# A minibinder against ribonuclease VapC

The binder covered a mostly helical surface of ribonuclease VapC, where a small hydrophobic patch lay beside a short loop, ringed by charged and polar side chains. The 65-residue binder met it mainly with its first two helices.

Target sequence: MLGDTDVLIWNLRGNEQAAERLDDMRGFAVSAVTYMELVQGLRNKQEQQQLRRAMRYWEVELVHLHEGISARAAFLVESYALSHGMQMADAVIAATALELGITLLTANDRHYRHIDGLKIEIFRP

Starting binder: AGRMFDHMFAAVRDSKNERTRSLILDAGSEIMDAYEKSGGKISDDELVRKMQAALDEAKAEEAKQ

Predicted starting complex, target first:
Amino acid sequence: MLGDTDVLIWNLRGNEQAAERLDDMRGFAVSAVTYMELVQGLRNKQEQQQLRRAMRYWEVELVHLHEGISARAAFLVESYALSHGMQMADAVIAATALELGITLLTANDRHYRHIDGLKIEIFRP
Amino acid sequence: AGRMFDHMFAAVRDSKNERTRSLILDAGSEIMDAYEKSGGKISDDELVRKMQAALDEAKAEEAKQ
């Protein structure tokens, strides 16, 4: 499964249901964009070190923006920016799930439900 | 260890005191050092108990100030 930024934020806010869900799916994927968004919310290097340690514990597979993901994300933005206000980060996350053929776990599918072929599981805290 | 990290990050996010945040993060590092040295053989419940004890101690130290 690919973990969306909002689910990981729920864990960082002390939601035990999010923590249990992430523990149940150890080895889950995270986009490099999601990682960058999480790091931007941290206050110091000690917090960054603990985030990396948690990611190591969960055996997170960090998925980089290779050519296929980048090209699909660009297509998604071109297709849905005007009609649905698709943002760059959401496009990269959706493109990653599509390229890997895996389900996206998100707390809110509003940004994704218009995308054909995208498999979505909704996490409700 | 997911629940242990969960408690640690929540407490760090909610703390306004830099010293308290540093104490919590240091405790989390020590707990995970022990977990890794054990080969992952410390139960999730024990990891949470250790983190909660560290949170309680950090709160008590903050109250002495």
């Amino acid at each position: 499964m690919l973990g969306d930024t909002d689910v990981l934020i729920w864990n960082l806010r002390g939601n035990e249901q999010a923590a249990e869900r992430l523990d149940d799916m150890r080895g889950f994927a995270v986009s490099a964009v999601t990682y960058m968004e999480l790091v931007q919310g941290l206050r110091n290097k000690q917090e960054q070190q603990q985030l990396r340690r948690a990611m190591r514990y969960w055996e997170v597979e960090l998925v980089h923006l290779h050519e296929g993901i980048s090209a699909r994300a660009a297509f998604l933005v071109e297709s849905y920016a005007l009609s649905h206000g698709m943002q760059m980060a959401d496009a990269v996350i959706a493109a990653t799930a599509l390229e890997l053929g895996i389900t996206l776990l998100t707390a809110n599918d509003r940004h994704y439900r218009h995308i054909d072929g995208l498999k979505i599981e909704i996490f409700r805290p | 260890a997911g629940r242990m990290f969960d408690h640690m990050f929540a407490a760090v996010r909610d703390s306004k005191n830099e010293r308290t945040r540093s104490l919590i993060l240091d405790a989390g590092s020590e707990i995970m050092d022990a977990y890794e040295k054990s080969g992952g053989k410390i139960s999730d419940d024990e990891l949470v108990r250790k983190m909660q004890a560290a949170l309680d101690e950090a709160k008590a130290e903050e109250a002495k100030q």

All structures and effects on binding were computed from a predicted interface, not measured. Each step made one binder mutation in the reference, the best design up to that point.

## Helix 2 and target R53

S29D put a negative charge on helix 2, where serine had hydrogen-bonded to target R53. Once it was made, the predicted interaction was severely undermined. The binder could not be placed reliably. Aspartate normally pairs well with arginine, so a lack of room may have outweighed the attraction.

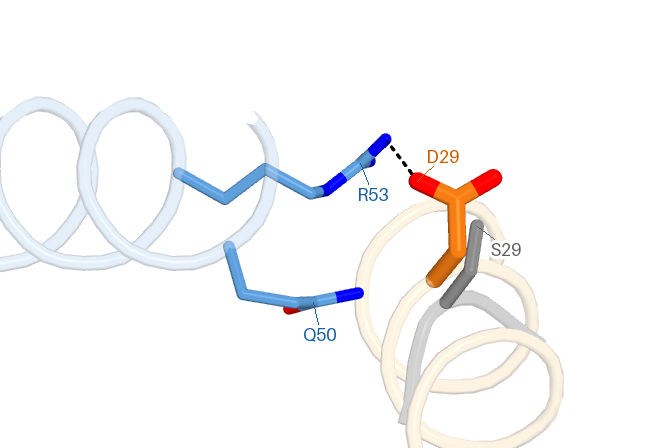
S29D beside target Q50 and R53, with the old side chain gray, the new one orange and target residues blue. In every panel, a dashed line is a polar contact in that particular model; the text counts only contacts that most of the models share.

S29Q replaced the same partner of target R53 with a longer, neutral amide. Scoring it suggested much poorer binding. The pose was again uncertain, and the two results hinted that this site needed a small side chain.

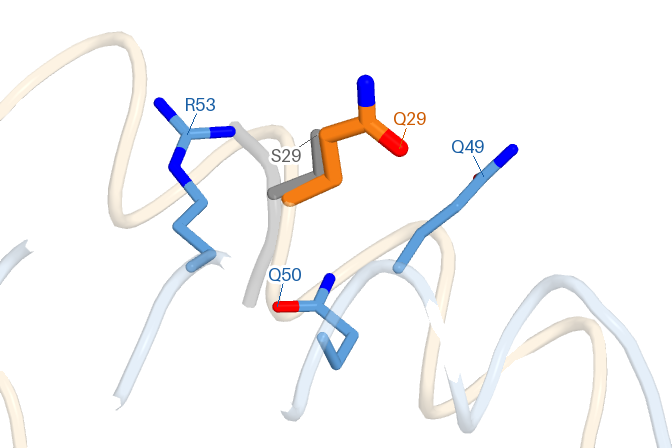
S29Q beside target Q49, Q50 and R53.

M32W exchanged a methionine that rested against target R53 for tryptophan. Against the reference, predicted binding was far weaker. No dependable complex emerged, perhaps because the rigid indole could not fit where a flexible chain had.

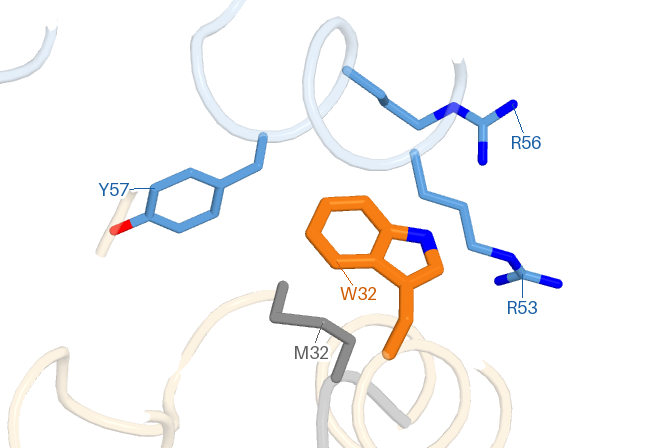
M32W near target R53, R56 and Y57.

E36G removed a glutamate that formed salt bridges with target R53 and R56. In the model, the variant looked like a much worse binder than the reference. Its placement was unresolved. Glycine offered no charge and may also have loosened the helix.

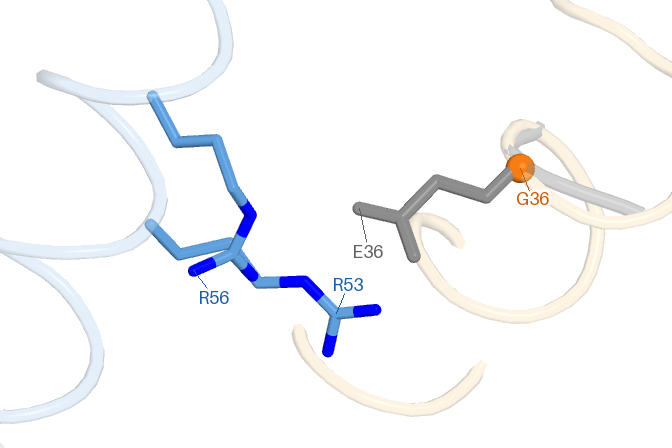
E36G laid onto the earlier pose, with target R53 and R56.

D33Q substituted a neutral amide for another salt-bridge partner of target R53. The predicted outcome was a large loss of binding. There were no reliable contacts to inspect, but the missing charge was a plausible cause.

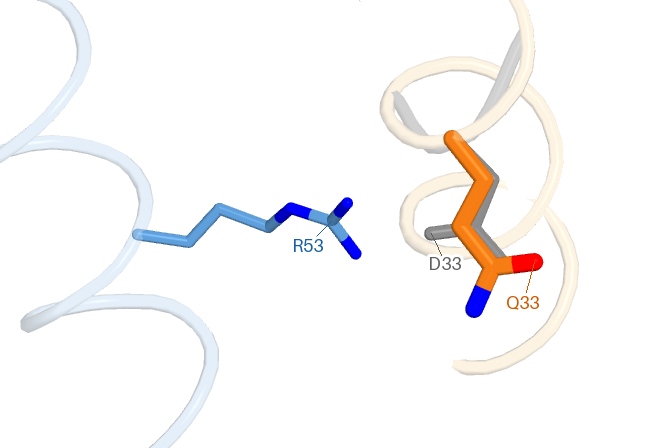
D33Q laid onto the earlier pose, with target R53.

## Helix 1, the target loop and the neighboring helices

A10G removed a helix 1 methyl group that lay against target R13. Once it was made, the modelled interaction was strengthened, and this variant became the reference. G10 only grazed target L12, R13 and G14, and binder D6 lost its hydrogen bond to the target G14 backbone. These contacts did not explain the gain, though glycine may have allowed an easier fit against the loop.

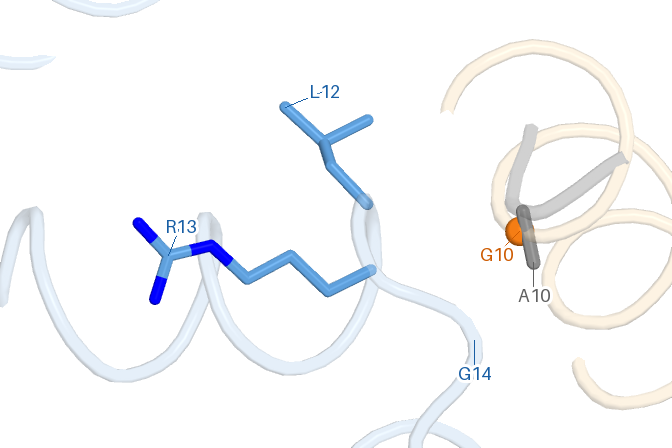
A10G beside target L12, R13 and G14.

F5L put leucine in place of a ring that contacted target R53, A54 and Y57. Scoring it suggested far poorer binding. The model settled on no clear pose. Leucine probably lacked the broad, flat surface needed to span those residues.

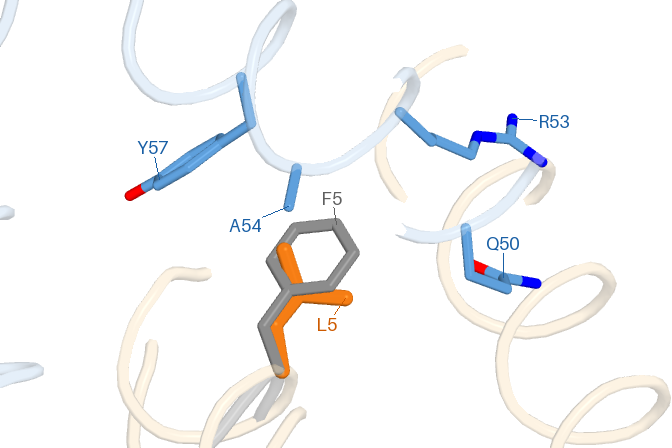
F5L laid onto the earlier pose, with target R53, A54 and Y57.

D6E lengthened an acid that touched target G14, N15 and A19 and hydrogen-bonded to the N15 backbone. Compared with the reference, computed binding was weaker. E6 lost that bond and reached target E16, while binder H7 lost its bond to E16 and binder F9 its contact with target L51. Bringing two acids together was probably unfavorable.

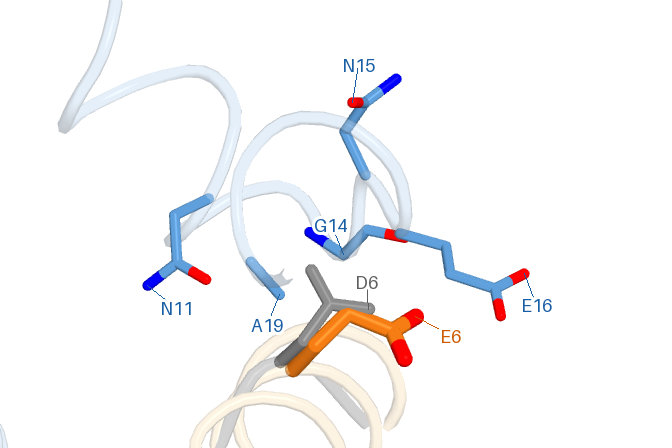
D6E beside target G14, N15, E16 and A19.

## Helix 2 along target Q46 to Y57

L25H introduced a polar ring where leucine had nestled against target Q46, E47 and Q50, with a backbone hydrogen bond to Q50. The variant looked like a far worse binder in the prediction. No trustworthy pose remained, possibly because histidine fitted poorly against the carbon stems of those side chains.

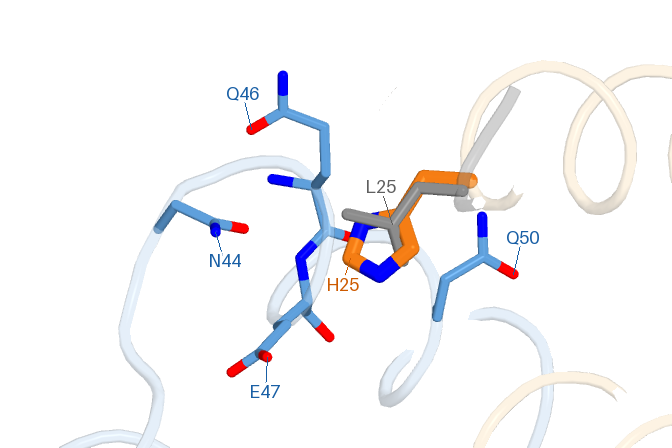
L25H among target Q46, E47 and Q50.

E36Y replaced the glutamate paired with target R53 and R56 with an aromatic residue. The computed outcome was a large loss of binding. The binder's position was uncertain, and together with E36G this pointed to a need for negative charge.

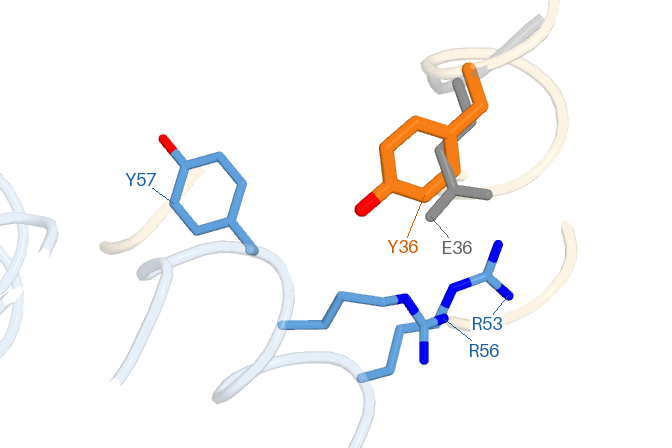
E36Y laid onto the earlier pose, with target R53, R56 and Y57.

L25N placed a small amide in leucine's seat against target Q46, E47 and Q50. Once it was made, the predicted interaction was undermined. N25 touched target Q46 and Q49 and hydrogen-bonded to R53, and helix 1 contacts changed too. The binder apparently shifted without its hydrophobic anchor.

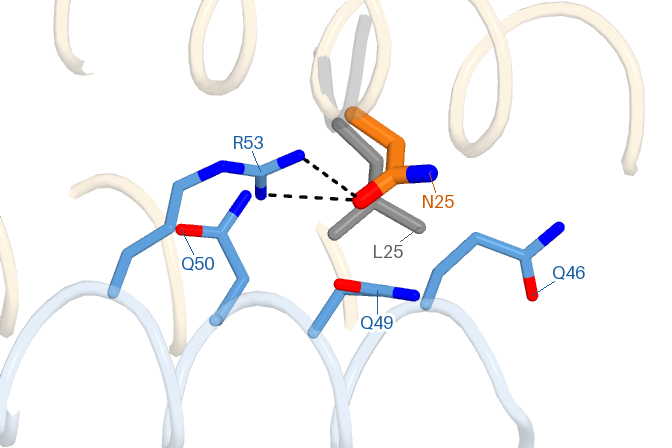
L25N with target Q46, Q49, Q50 and R53, the old binder laid onto the new pose.

## Helix 1 near target R13 and R43

R13N shortened and neutralized binder R13, which had a backbone hydrogen bond to target R43. Scoring it suggested essentially unchanged binding, so the reference stayed. N13 lay against target R13, while hydrogen bonds from binder G2 to target D23 and binder H7 to target E16 disappeared. Those losses may have offset any relief from charge repulsion.

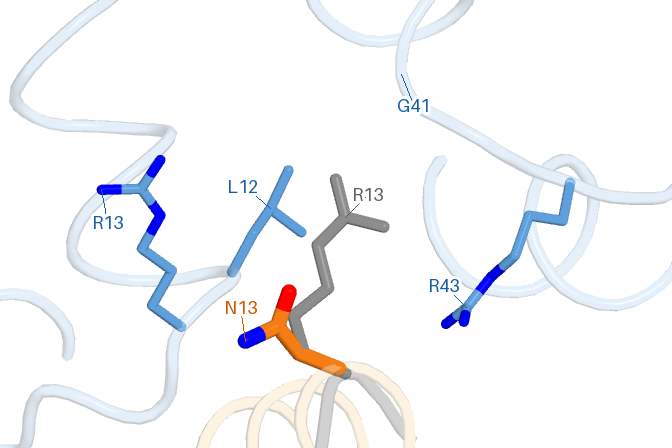
Binder mutation R13N near target R13 and R43.

R13Y put tyrosine at the same position, replacing the arginine linked to target R43. Against the reference, predicted binding was stronger, and the mutation was carried forward with A10G. Y13 rested on target R13, although the same G2 and H7 bonds were lost. Since asparagine had also removed the charge, the benefit probably came from the ring, which offers arginine a broad face.

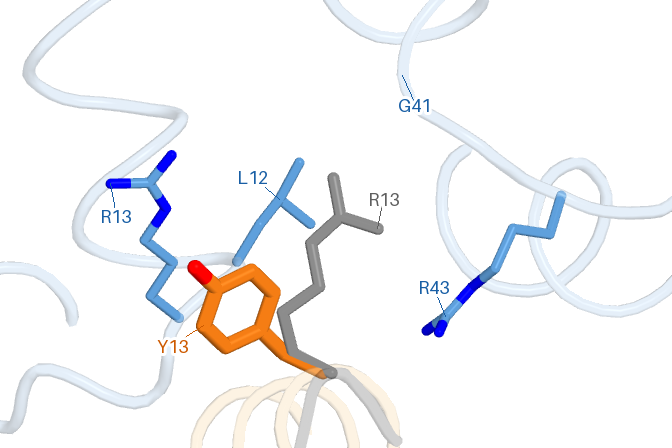
Binder mutation R13Y near target L12, R13 and R43.

## Helix 2 at target Q46, E47 and Q50

L25G deleted the side chain that lay against target Q46, E47 and Q50. The modelled variant looked like a much worse binder than the reference. It had no well-defined pose, plausibly reflecting both an empty space and a more flexible helix.

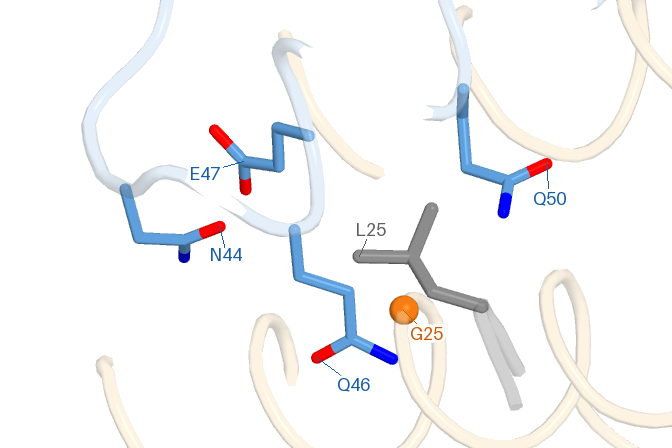
L25G among target Q46, E47 and Q50.

L25I moved the branch point of the same side chain facing target Q46, E47 and Q50. The predicted outcome was a loss of binding. I25 kept those neighbors but lost the backbone bond to Q50, and helix 1 traded loop contacts for contacts with target W58. Leucine's shape seemed to matter as well as its hydrophobicity.

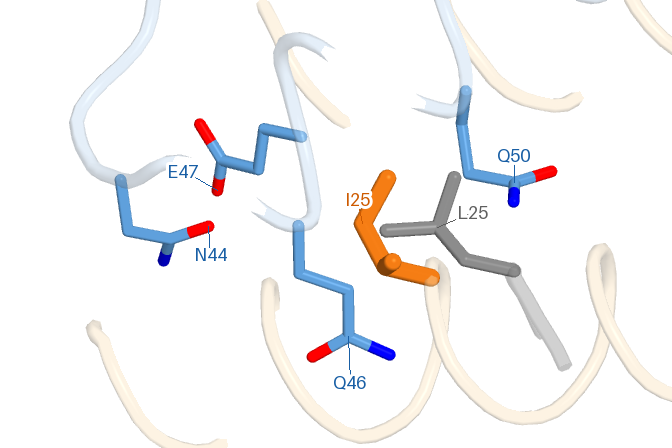
L25I among target Q46, E47 and Q50.

## The binder's N-terminus and helix 1

D6A trimmed an aspartate that by then touched target G14 and A19 and hydrogen-bonded to target N11 and the N15 backbone. Once it was made, the computed interaction was strengthened, and D6A joined A10G and R13Y in the reference. A6 touched only G14, but binder R3 gained contacts with target E16 and E20, and binder G2 regained its bond to target D23. A small, neutral residue probably let the helix settle against this acidic stretch.

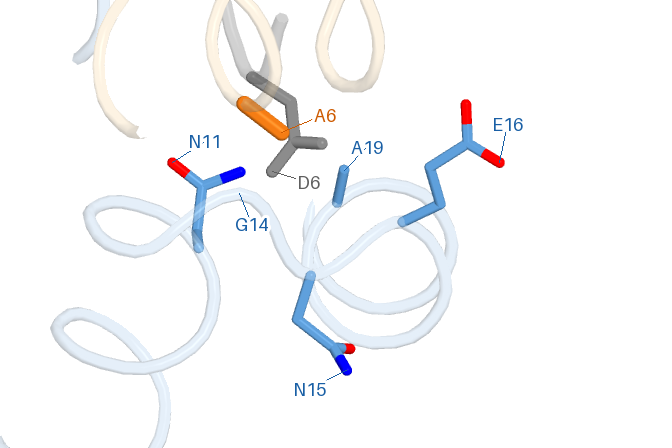
D6A beside target N11, G14, N15, E16 and A19.

A1L enlarged the first residue, which leaned on target Y57 and made a backbone hydrogen bond to it. Scoring it suggested poorer binding. L1 kept both interactions, but binder R3 lost packing against target E16, as did binder F5 against target R53. The added bulk may have nudged helix 1.

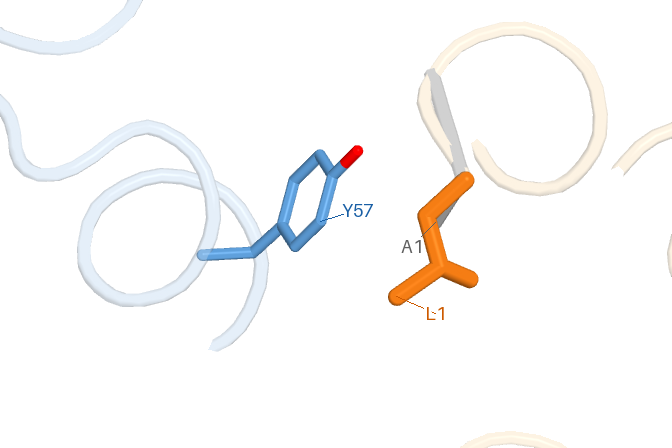
A1L beside target Y57.

F9R introduced a charge where phenylalanine had sat among target L12, Q50, L51 and A54. Relative to the reference, predicted binding was far weaker. R9 retained only L12, and binder R3 lost its salt bridge to target E16. Arginine was probably ill suited to this largely nonpolar patch.

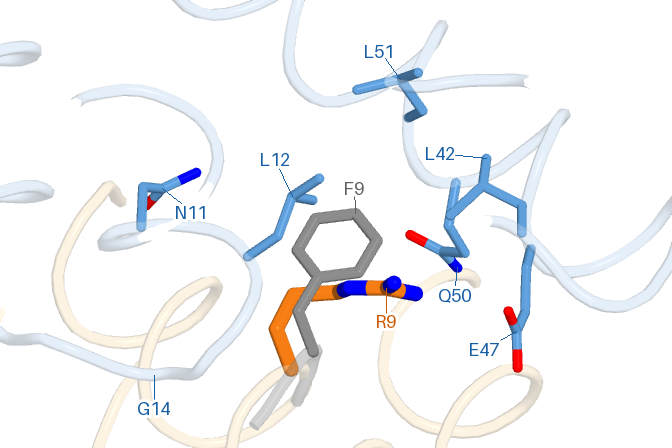
F9R among target L12, Q50 and L51.

F9H offered a smaller, more polar ring to the same target residues, L12, Q50, L51 and A54. In the model, the variant looked like a worse binder than the reference. H9 touched only L12, and binder S29 switched its side-chain hydrogen bond from target R53 to Q50. The patch apparently needed a more hydrophobic ring.

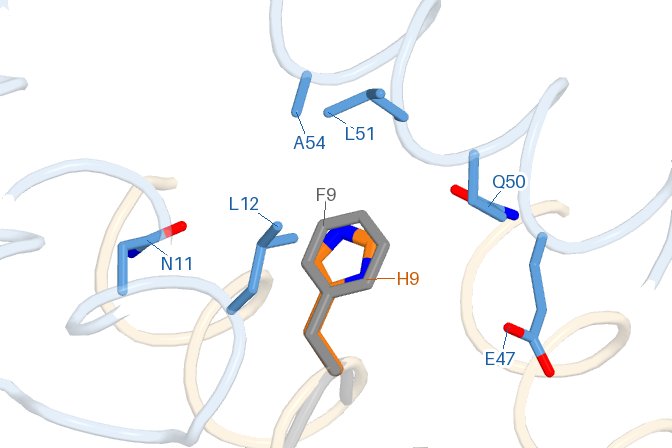
F9H among target L12, Q50, L51 and A54.

## What this surface wanted from a binder

The best design combined D6A, A10G and R13Y. It had a confidently modelled interface and was predicted to bind far better than the start.

Final binder: AGRMFAHMFGAVYDSKNERTRSLILDAGSEIMDAYEKSGGKISDDELVRKMQAALDEAKAEEAKQ

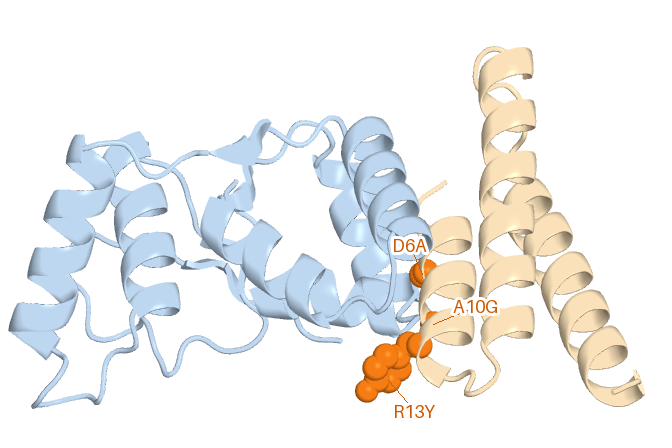
The final complex, with the target pale blue, the binder pale orange and the side chains that differ from the start as orange spheres.

The predictions favored a hydrophobic center of binder F5, F9 and L25. F5 spanned target R53, A54 and Y57, F9 covered the patch around target L12 and L51, and L25 fitted against target Q46, E47 and Q50. Around target R53, they favored a small S29, a flexible M32 and the acids D33 and E36 on the binder. Near the target loop, they preferred small, neutral residues at binder positions 6 and 10, with tyrosine at 13 against target R13. In the final model, binder G10 made a backbone-to-backbone hydrogen bond with target L12.

The predictions disfavored acids at binder position 6, added bulk at 1, 29 or 32, loss of negative charge at 33 or 36, and smaller, more polar or differently branched replacements in the hydrophobic center.